Student: The target is the transcriptional regulator MraZ from Entomoplasmatales: MLFFGTYDHNLDDKQRLTIPSKMRNKILNSTVYVSKGFEGSLEMRTEEEFEKWSSQILNLSSFNKETRMITREIIANTHEVEIDKIGRIKIPNNLLKLANIEKSVYILGMGDRVEIWDQKSYDNYQNDNSDRMEEIAETIYQGLNK

The starting minibinder is: MSFNERIKKILEKAKEEFRERLKENGEFDYEAFMQLFRLAVKFGDKKLVDELEELYELAEEIKKKNQ

Computed backbone of the complex, before any changes:
């Protein structure tokens, strides 16, 4: 579990995003993998975490046509991205378009990955999912008592 | 009670349950914890996220000592 913290950042004019130093310090290699997530964000992973995650999804895709289609789309749109010497990544333009990222982002540590959200899209996501968040929280708490 | 207050109460109760199990028995369900943690991040309660990060680090320290 590598990535914690929540941050507000902006892309620069060359579509580069500074990785928060606490997160960058957890990345041993100079390469990360950026893909489109399922909920509207981009997701950044280390090579090791990407291999684990992609292996799990590939195993599931053997059981389900819809899972195979999703897996193919994710892999086709995944980019290996270099972290520069100042700790920035240049986000490919096609990924920015897929995630509707204009300039202002939230950078969310999710443990095994970092989620990068357009701020306006994320605010809408929160509003649209508020009731579901309560249900999920209750389910997690009830599961602890089993 | 507002939506935010209800979610915050549930998340706080769950956090304390994880803490108590860790303290009493050294038990820590990492999969369930990460579900809670990710929900706290999505909820946007920065203080809670920081507290959960501290709890995770404590659980890792205890696990490391027992190896």
């Amino acid at each position: 579990m590598l990535f914690f913290g929540t941050y507000d950042h902006n892309l620069d004019d060359k579509q580069r995003l500074t990785i928060p130093s606490k997160m960058r310090n957890k990345i041993l290699n100079s390469t990360v993998y950026v893909s489109k997530g399922f909920e509207g964000s981009l997701e950044m992973r280390t090579e090791e975490e990407f291999e684990k995650w992609s292996s799990q999804i590939l195993n599931l895709s053997s059981f389900n046509k819809e899972t195979r289609m999703i897996t193919r789309e994710i892999i086709a749109n995944t980019h290996e991205v270099e972290i520069d010497k100042i700790g920035r990544i240049k986000i490919p333009n096609n990924l920015l378009k897929l995630a509707n990222i204009e300039k202002s982002v939230y950078i969310l540590g999710m443990g095994d990955r970092v989620e990068i959200w357009d701020q306006k899209s994320y605010d809408n996501y929160q509003n649209d999912n508020s009731d579901r968040m309560e249900e999920i929280a209750e389910t997690i708490y009830q599961g602890l008592n089993k | 009670m507002s939506f935010n207050e209800r979610i915050k109460k549930i998340l706080e109760k769950a956090k304390e349950e994880f803490r108590e199990r860790l303290k009493e028995n050294g038990e820590f369900d990492y999969e369930a914890f990460m579900q809670l943690f990710r929900l706290a991040v999505k909820f946007g309660d920065k203080k809670l996220v920081d507290e959960l990060e501290e709890l995770y680090e404590l659980a890792e320290e205890i696990k490391k000592k027992n190896q």

Tutor: Every structure and every change in binding discussed here is computed, and none is measured.

Student: What happens when the binder gets F18I and E53D?

Tutor: Computed binding goes down. The binder's F18 rests against target L144, while its E53 lies on target F4 and forms a salt bridge with K22. Aspartate keeps the charge with less reach, and isoleucine covers less surface than a ring. Either could matter, but the mutant has no reliable pose to tell us.

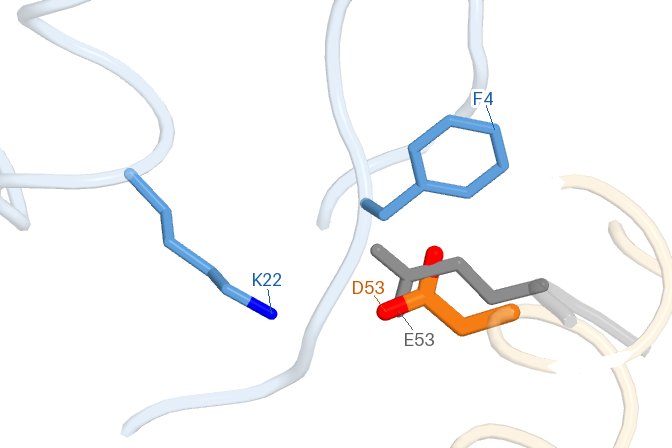
E53D beside target F4 and K22, with the old side chain gray, the new one orange and target residues blue. These views use one predicted model apiece and draw its polar contacts as dashes; a bond that most other predictions lack is treated as absent in the text.

Student: Back on the starting design, what about M34Y with V41I?

Tutor: This mutant underperforms in silico. Both positions are in the binder's second helix, where M34 touches target M1 and V41 sits against target L108 and M110. The bulkier replacements may crowd those spots, though their placement is uncertain.

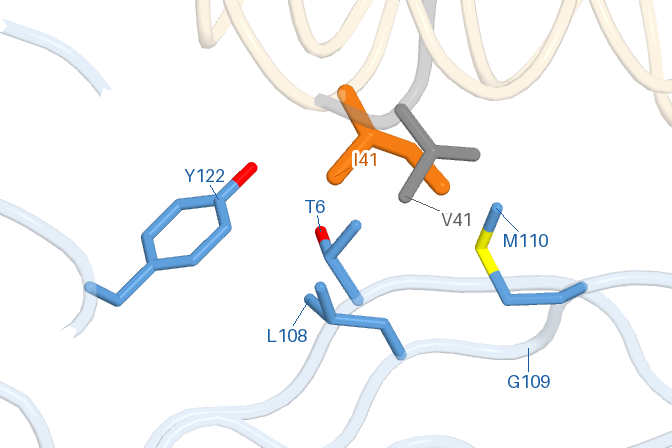
V41I with target T6, L108, G109, M110 and Y122.

Student: And I10T with K42F?

Tutor: It comes out ahead in the prediction and becomes the running best. In the binder's first helix, I10 touches target A137, whereas T10 meets Y141. In the second, K42 forms salt bridges with target E39 and E115 and lies on M110 and Y122. F42 instead settles against Y125, Q126, N129, S130 and M133, keeping a backbone hydrogen bond to Q126. Burying a ring may repay the lost charge pairs, but the credit belongs to both mutations together.

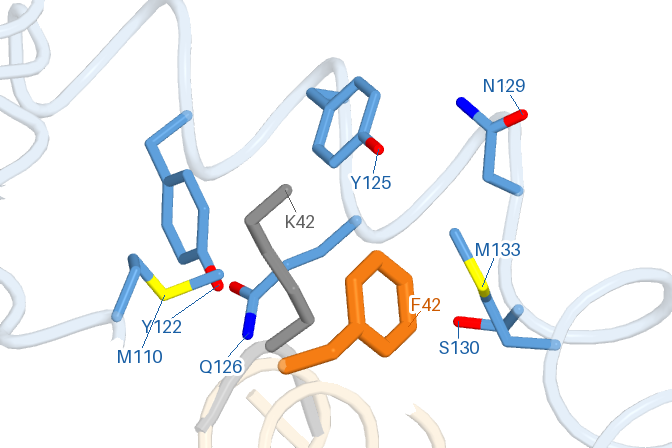
K42F among target M110, Y122, Y125, Q126, N129, S130 and M133.

Student: Carrying those two forward, what do L39I and F42M do?

Tutor: They are predicted to weaken binding greatly, and no dependable pose emerges. The binder's L39 fits against target M133, I136 and A137, and F42 shares M133. The replacements are still hydrophobic, so I suspect shape matters: isoleucine branches closer to the backbone, and methionine lacks a flat ring.

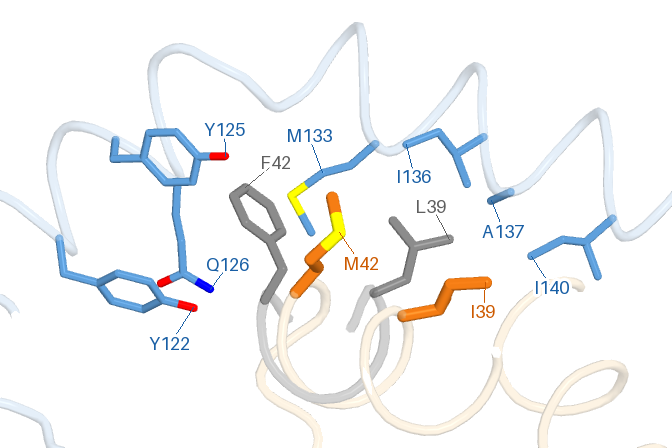
F42M and L39I near target Y122, Y125, Q126, M133, I136, A137 and I140.

Student: How does Y56R fare alone?

Tutor: Computed binding drops sharply. Y56, in the binder's third helix, lies against target M1 and F4 and hydrogen-bonds to the M1 backbone. Arginine can donate hydrogen bonds too, but a flexible, charged side chain probably suits this nonpolar patch poorly. The model cannot place the mutant with confidence.

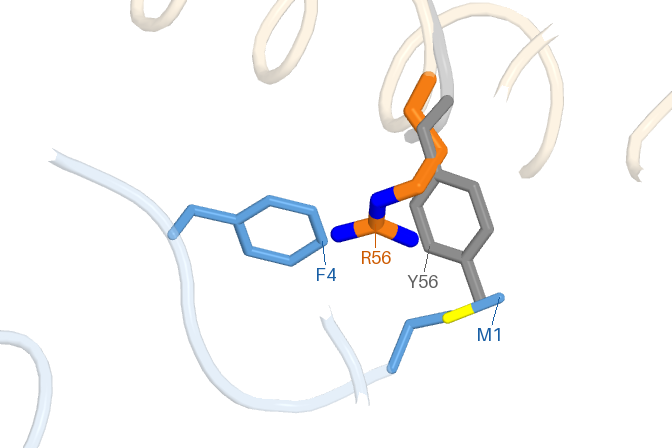
Y56R beside target M1 and F4.

Student: What about K13I together with F42W?

Tutor: The pair falls far behind the running best in the prediction. The binder's K13 lies along target Y141, which a shorter isoleucine may not reach. Tryptophan may also be too large for F42's place by target Y125 and M133. Without a trustworthy pose, both remain guesses.

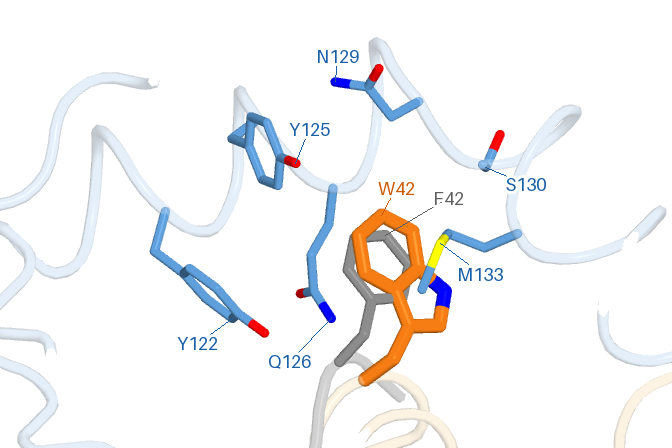
F42W with target Y122, Y125, Q126, N129, S130 and M133.

Student: And M1K with L39Q in the binder?

Tutor: That mutant underperforms in silico, and its pose is unresolved. The binder's M1 has no steady contact with the target, so suspicion falls on L39Q, which would bring a polar amide to the hydrophobic surface of target M133, I136 and A137. The pair cannot prove that.

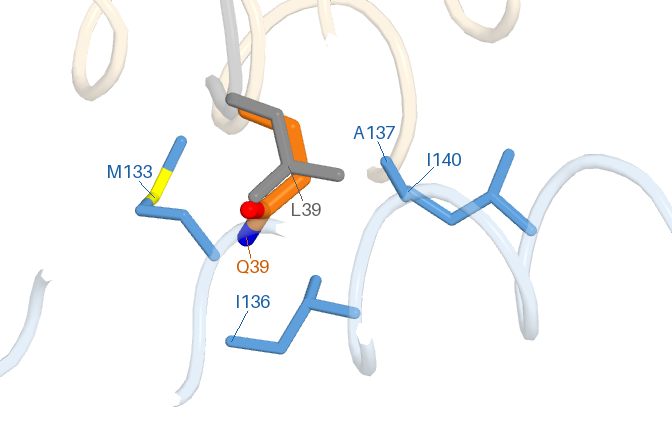
L39Q facing target M133, I136, A137 and I140.

Student: What do F37V and E53Q give?

Tutor: Computed binding goes down. F37, in the binder's second helix, covers target M1, F4, G109 and M110, but V37 reaches only F4. Q53 stays on F4 and, being neutral, loses the salt bridge to target K22. Valine may be too short, the charge may be missed, or both.

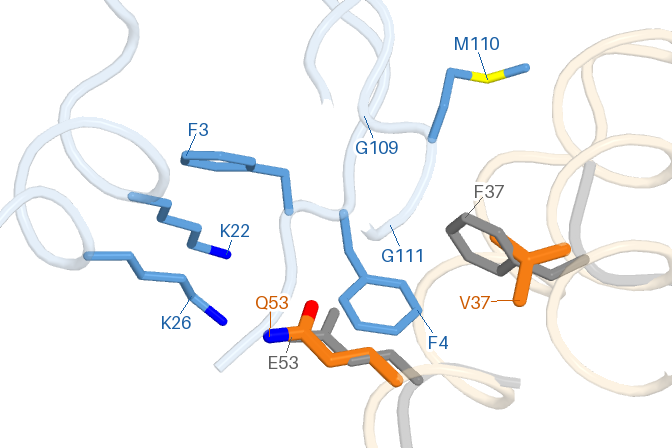
F37V and E53Q near target F3, F4, K22, K26, G109, M110 and G111.

Student: Suppose we make R38E and E53F.

Tutor: They are predicted to weaken binding. The binder's R38 lies on target M110, hydrogen-bonds to its backbone and pairs with D112. Glutamate would ease the repulsion from nearby target R113, but it would face a like charge in D112, and F53 cannot pair with target K22. This is reasoning from the old contacts, as the new pose is uncertain.

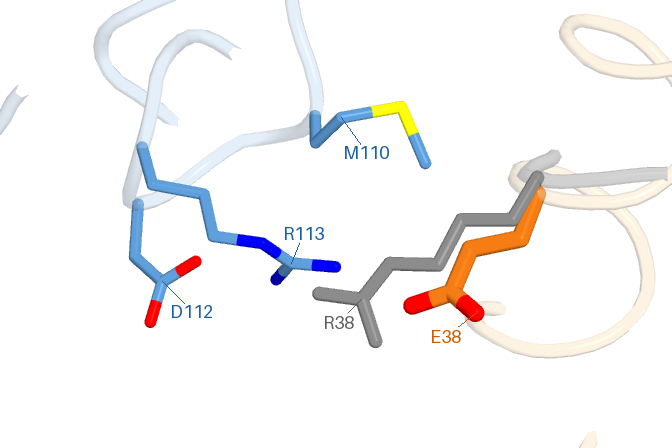
R38E with target M110, D112 and R113.

Student: What about T10I with F42Y?

Tutor: It comes out behind in the prediction, with no reliable placement. The binder regains its original isoleucine in place of the threonine touching target Y141, and the ring at 42 acquires a hydroxyl. That polar tip may not suit F42's position, but the two effects are entangled.

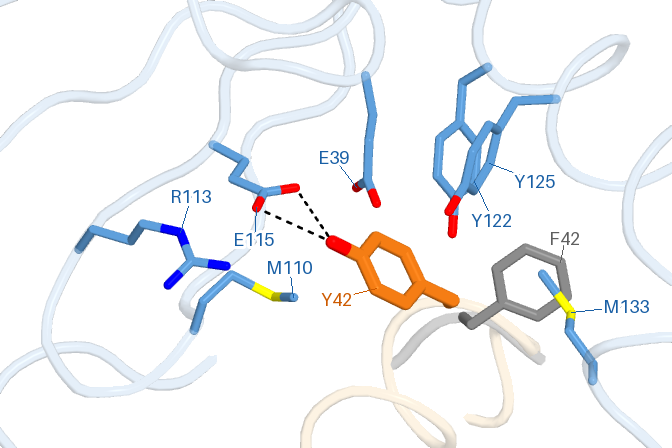
F42Y with target E39, M110, R113, E115, Y122, Y125 and M133.

Student: And F43V alone?

Tutor: Computed binding is about unchanged, so the running best keeps F43. That ring touches target M133, while valine only grazes Q126. The binder's I7 picks up contact with M133, which may compensate.

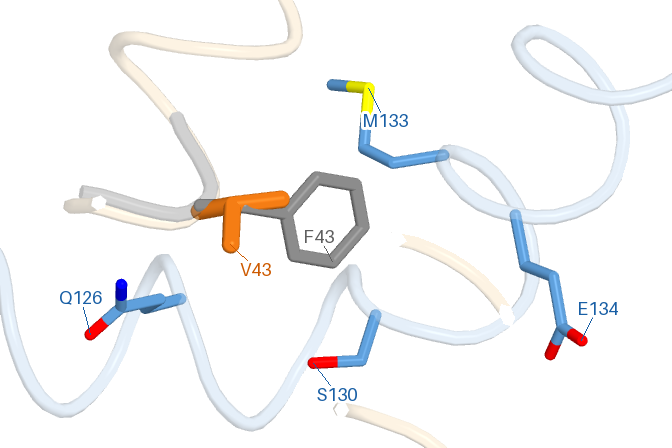
F43V near target Q126, S130, M133 and E134.

Student: How about F37K with E53Y?

Tutor: This mutant underperforms badly in silico and has no convincing pose. Lysine would put a charge where the binder's F37 meets nonpolar target F4 and M110, and tyrosine gives up E53's salt bridge to target K22. Both plausibly hurt.

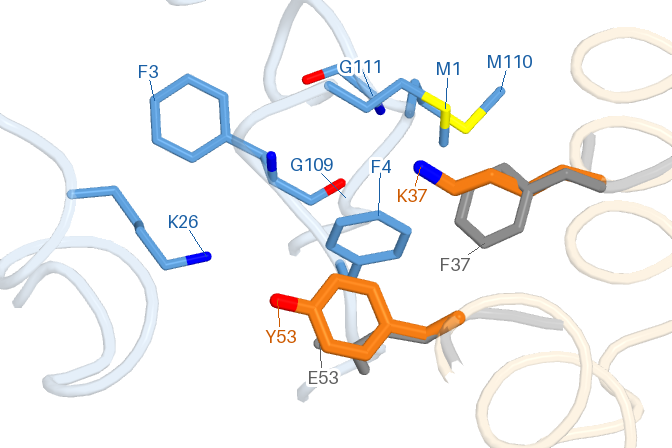
F37K and E53Y laid onto the earlier design's pose, near target M1, F3, F4, K26, G109, M110 and G111.

Student: What happens with E17Q and A32K?

Tutor: Computed binding goes up, making this the running best. Q17, in the binder's first helix, keeps glutamate's contact with target L144 and adds a hydrogen bond to N145; an amide can donate as well as accept. The binder's A32 has no steady contact, and K32 just brushes target G143. The hydrogen bond is a tempting explanation, but neither mutation is tested alone.

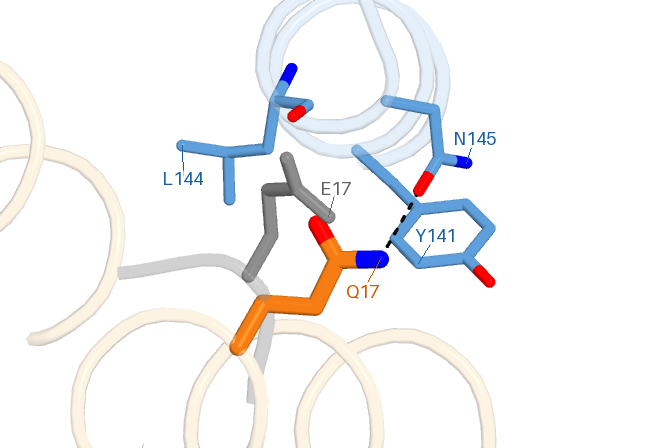
E17Q with target Y141, L144 and N145.

Student: Keeping that pair, what do T10I and E53L do?

Tutor: They are predicted to weaken binding by a wide margin. The binder's I10 touches target A137 and E138 as well as Y141, so it is not short of contacts. L53 stays on target F4 but loses the K22 salt bridge, and the binder's Y56 loses its hydrogen bond to target M1. The damage may lie in that region, though the pair leaves this open.

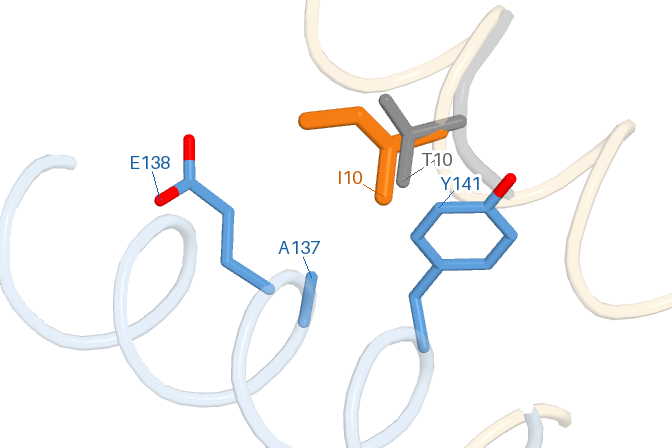
T10I beside target A137, E138 and Y141.

Student: And E53I with Y56F?

Tutor: Computed binding falls steeply, and the pose is uncertain. Both replacements could still lie against target F4, but they remove the carboxylate that pairs with target K22 and the hydroxyl available to the target M1 backbone. Hydrophobic contact alone seems insufficient for the binder's third helix.

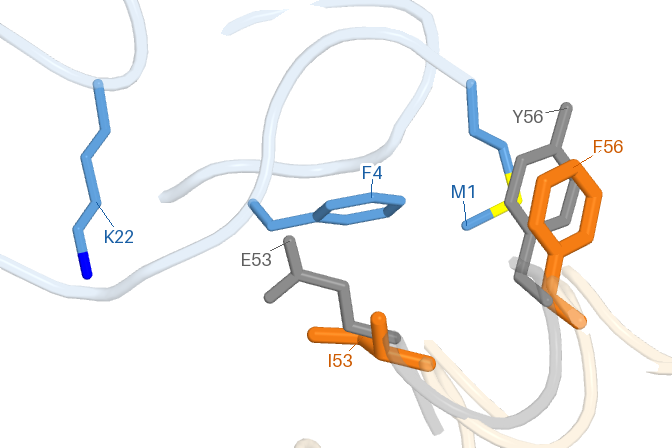
Y56F and E53I near target M1, F4 and K22.

Student: What does F42Y do by itself?

Tutor: It comes out far behind in the prediction. Y42 keeps target Y125 and M133 but shifts from N129 and S130 toward M110, Y122 and E115, gaining a hydrogen bond to E115. Elsewhere, the binder's T10 loses target Y141, F33 loses M1 and F37 loses G109. The hydroxyl may pull the binder into a poorer seating, so a new hydrogen bond need not be a net gain.

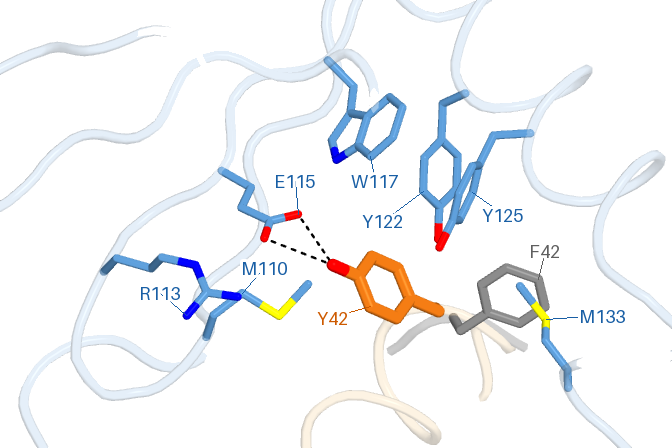
F42Y with target M110, R113, E115, W117, Y122, Y125 and M133.

Student: What about F3L and Y56R in the binder?

Tutor: Together they underperform heavily in silico, without a dependable pose. The binder's F3 touches target E134, and Y56R again takes the ring away from target M1 and F4. Since Y56R alone causes a large predicted loss, this says little about F3L.

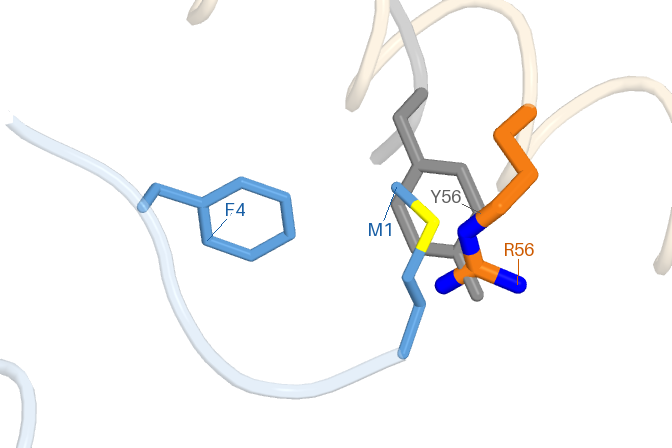
Y56R next to target M1 and F4.

Student: And F33Y?

Tutor: Computed binding goes down. Either ring at this position in the binder's second helix touches target M1, and the hydroxyl finds no hydrogen-bond partner on the target. The binder's V41 loses target T6, while F42 gains a backbone hydrogen bond to Y122. These shifts do not clearly explain the result.

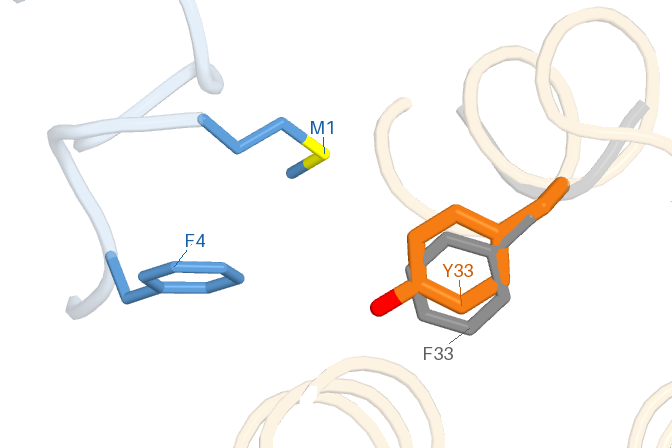
F33Y beside target M1 and F4.

Student: What does F37L do?

Tutor: It strongly outperforms the running best in silico and takes its place. L37 keeps target F4 and M110 and lets go of G109. The binder's F33 and M34 move from target M1 to L2, and F33 also gains F4. Leucine may leave room for the target's N-terminus to settle while still reaching M110, which valine fails to do.

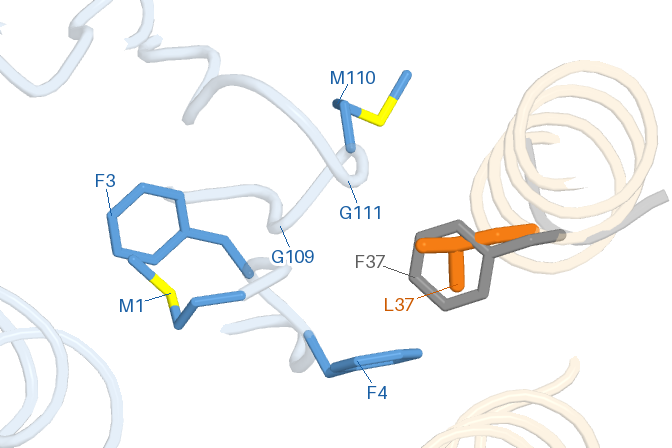
F37L among target M1, F3, F4, G109, M110 and G111.

Student: Which design is best overall?

Tutor: That one, with I10T, E17Q, A32K, F37L and K42F. It has a confidently modelled interface and is far ahead of the start in predicted binding. Its sequence is: MSFNERIKKTLEKAKEQFRERLKENGEFDYEKFMQLLRLAVFFGDKKLVDELEELYELAEEIKKKNQ

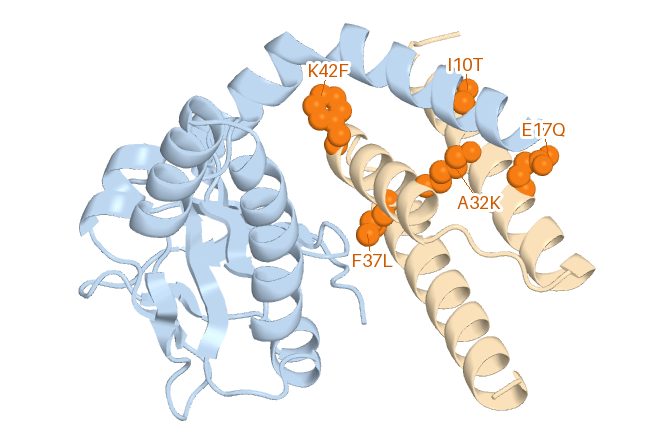
The final complex, with the target pale blue, the binder pale orange and side chains that differ from the start as orange spheres.

Student: So what does this target want from a binder?

Tutor: The predictions favor a well-fitted hydrophobic second helix. Leucine at 37, against target F4 and M110, and phenylalanine at 42, against Y125 and M133, have the clearest support. Phenylalanine also beats tyrosine at 33, whereas 43 tolerates valine. The binder's M34, L39 and V41 complete that surface, though they are only changed in pairs.

Around it, the predictions favor polar anchors: the binder's Y56 on the target's N-terminus, E53 paired with target K22 and K26, and R38 paired with target D112. Every mutant that replaces E53 falls behind, although each carries another mutation. Along the first helix, they favor T10 and K13 on target Y141, with Q17 and F18 on L144, again on evidence from pairs.

They disfavor tyrosine at 33 or 42 and arginine at 56. More tentatively, avoid a charged or very short side chain at 37, a polar one at 39, methionine or tryptophan at 42, and losing the charges at 38 and 53.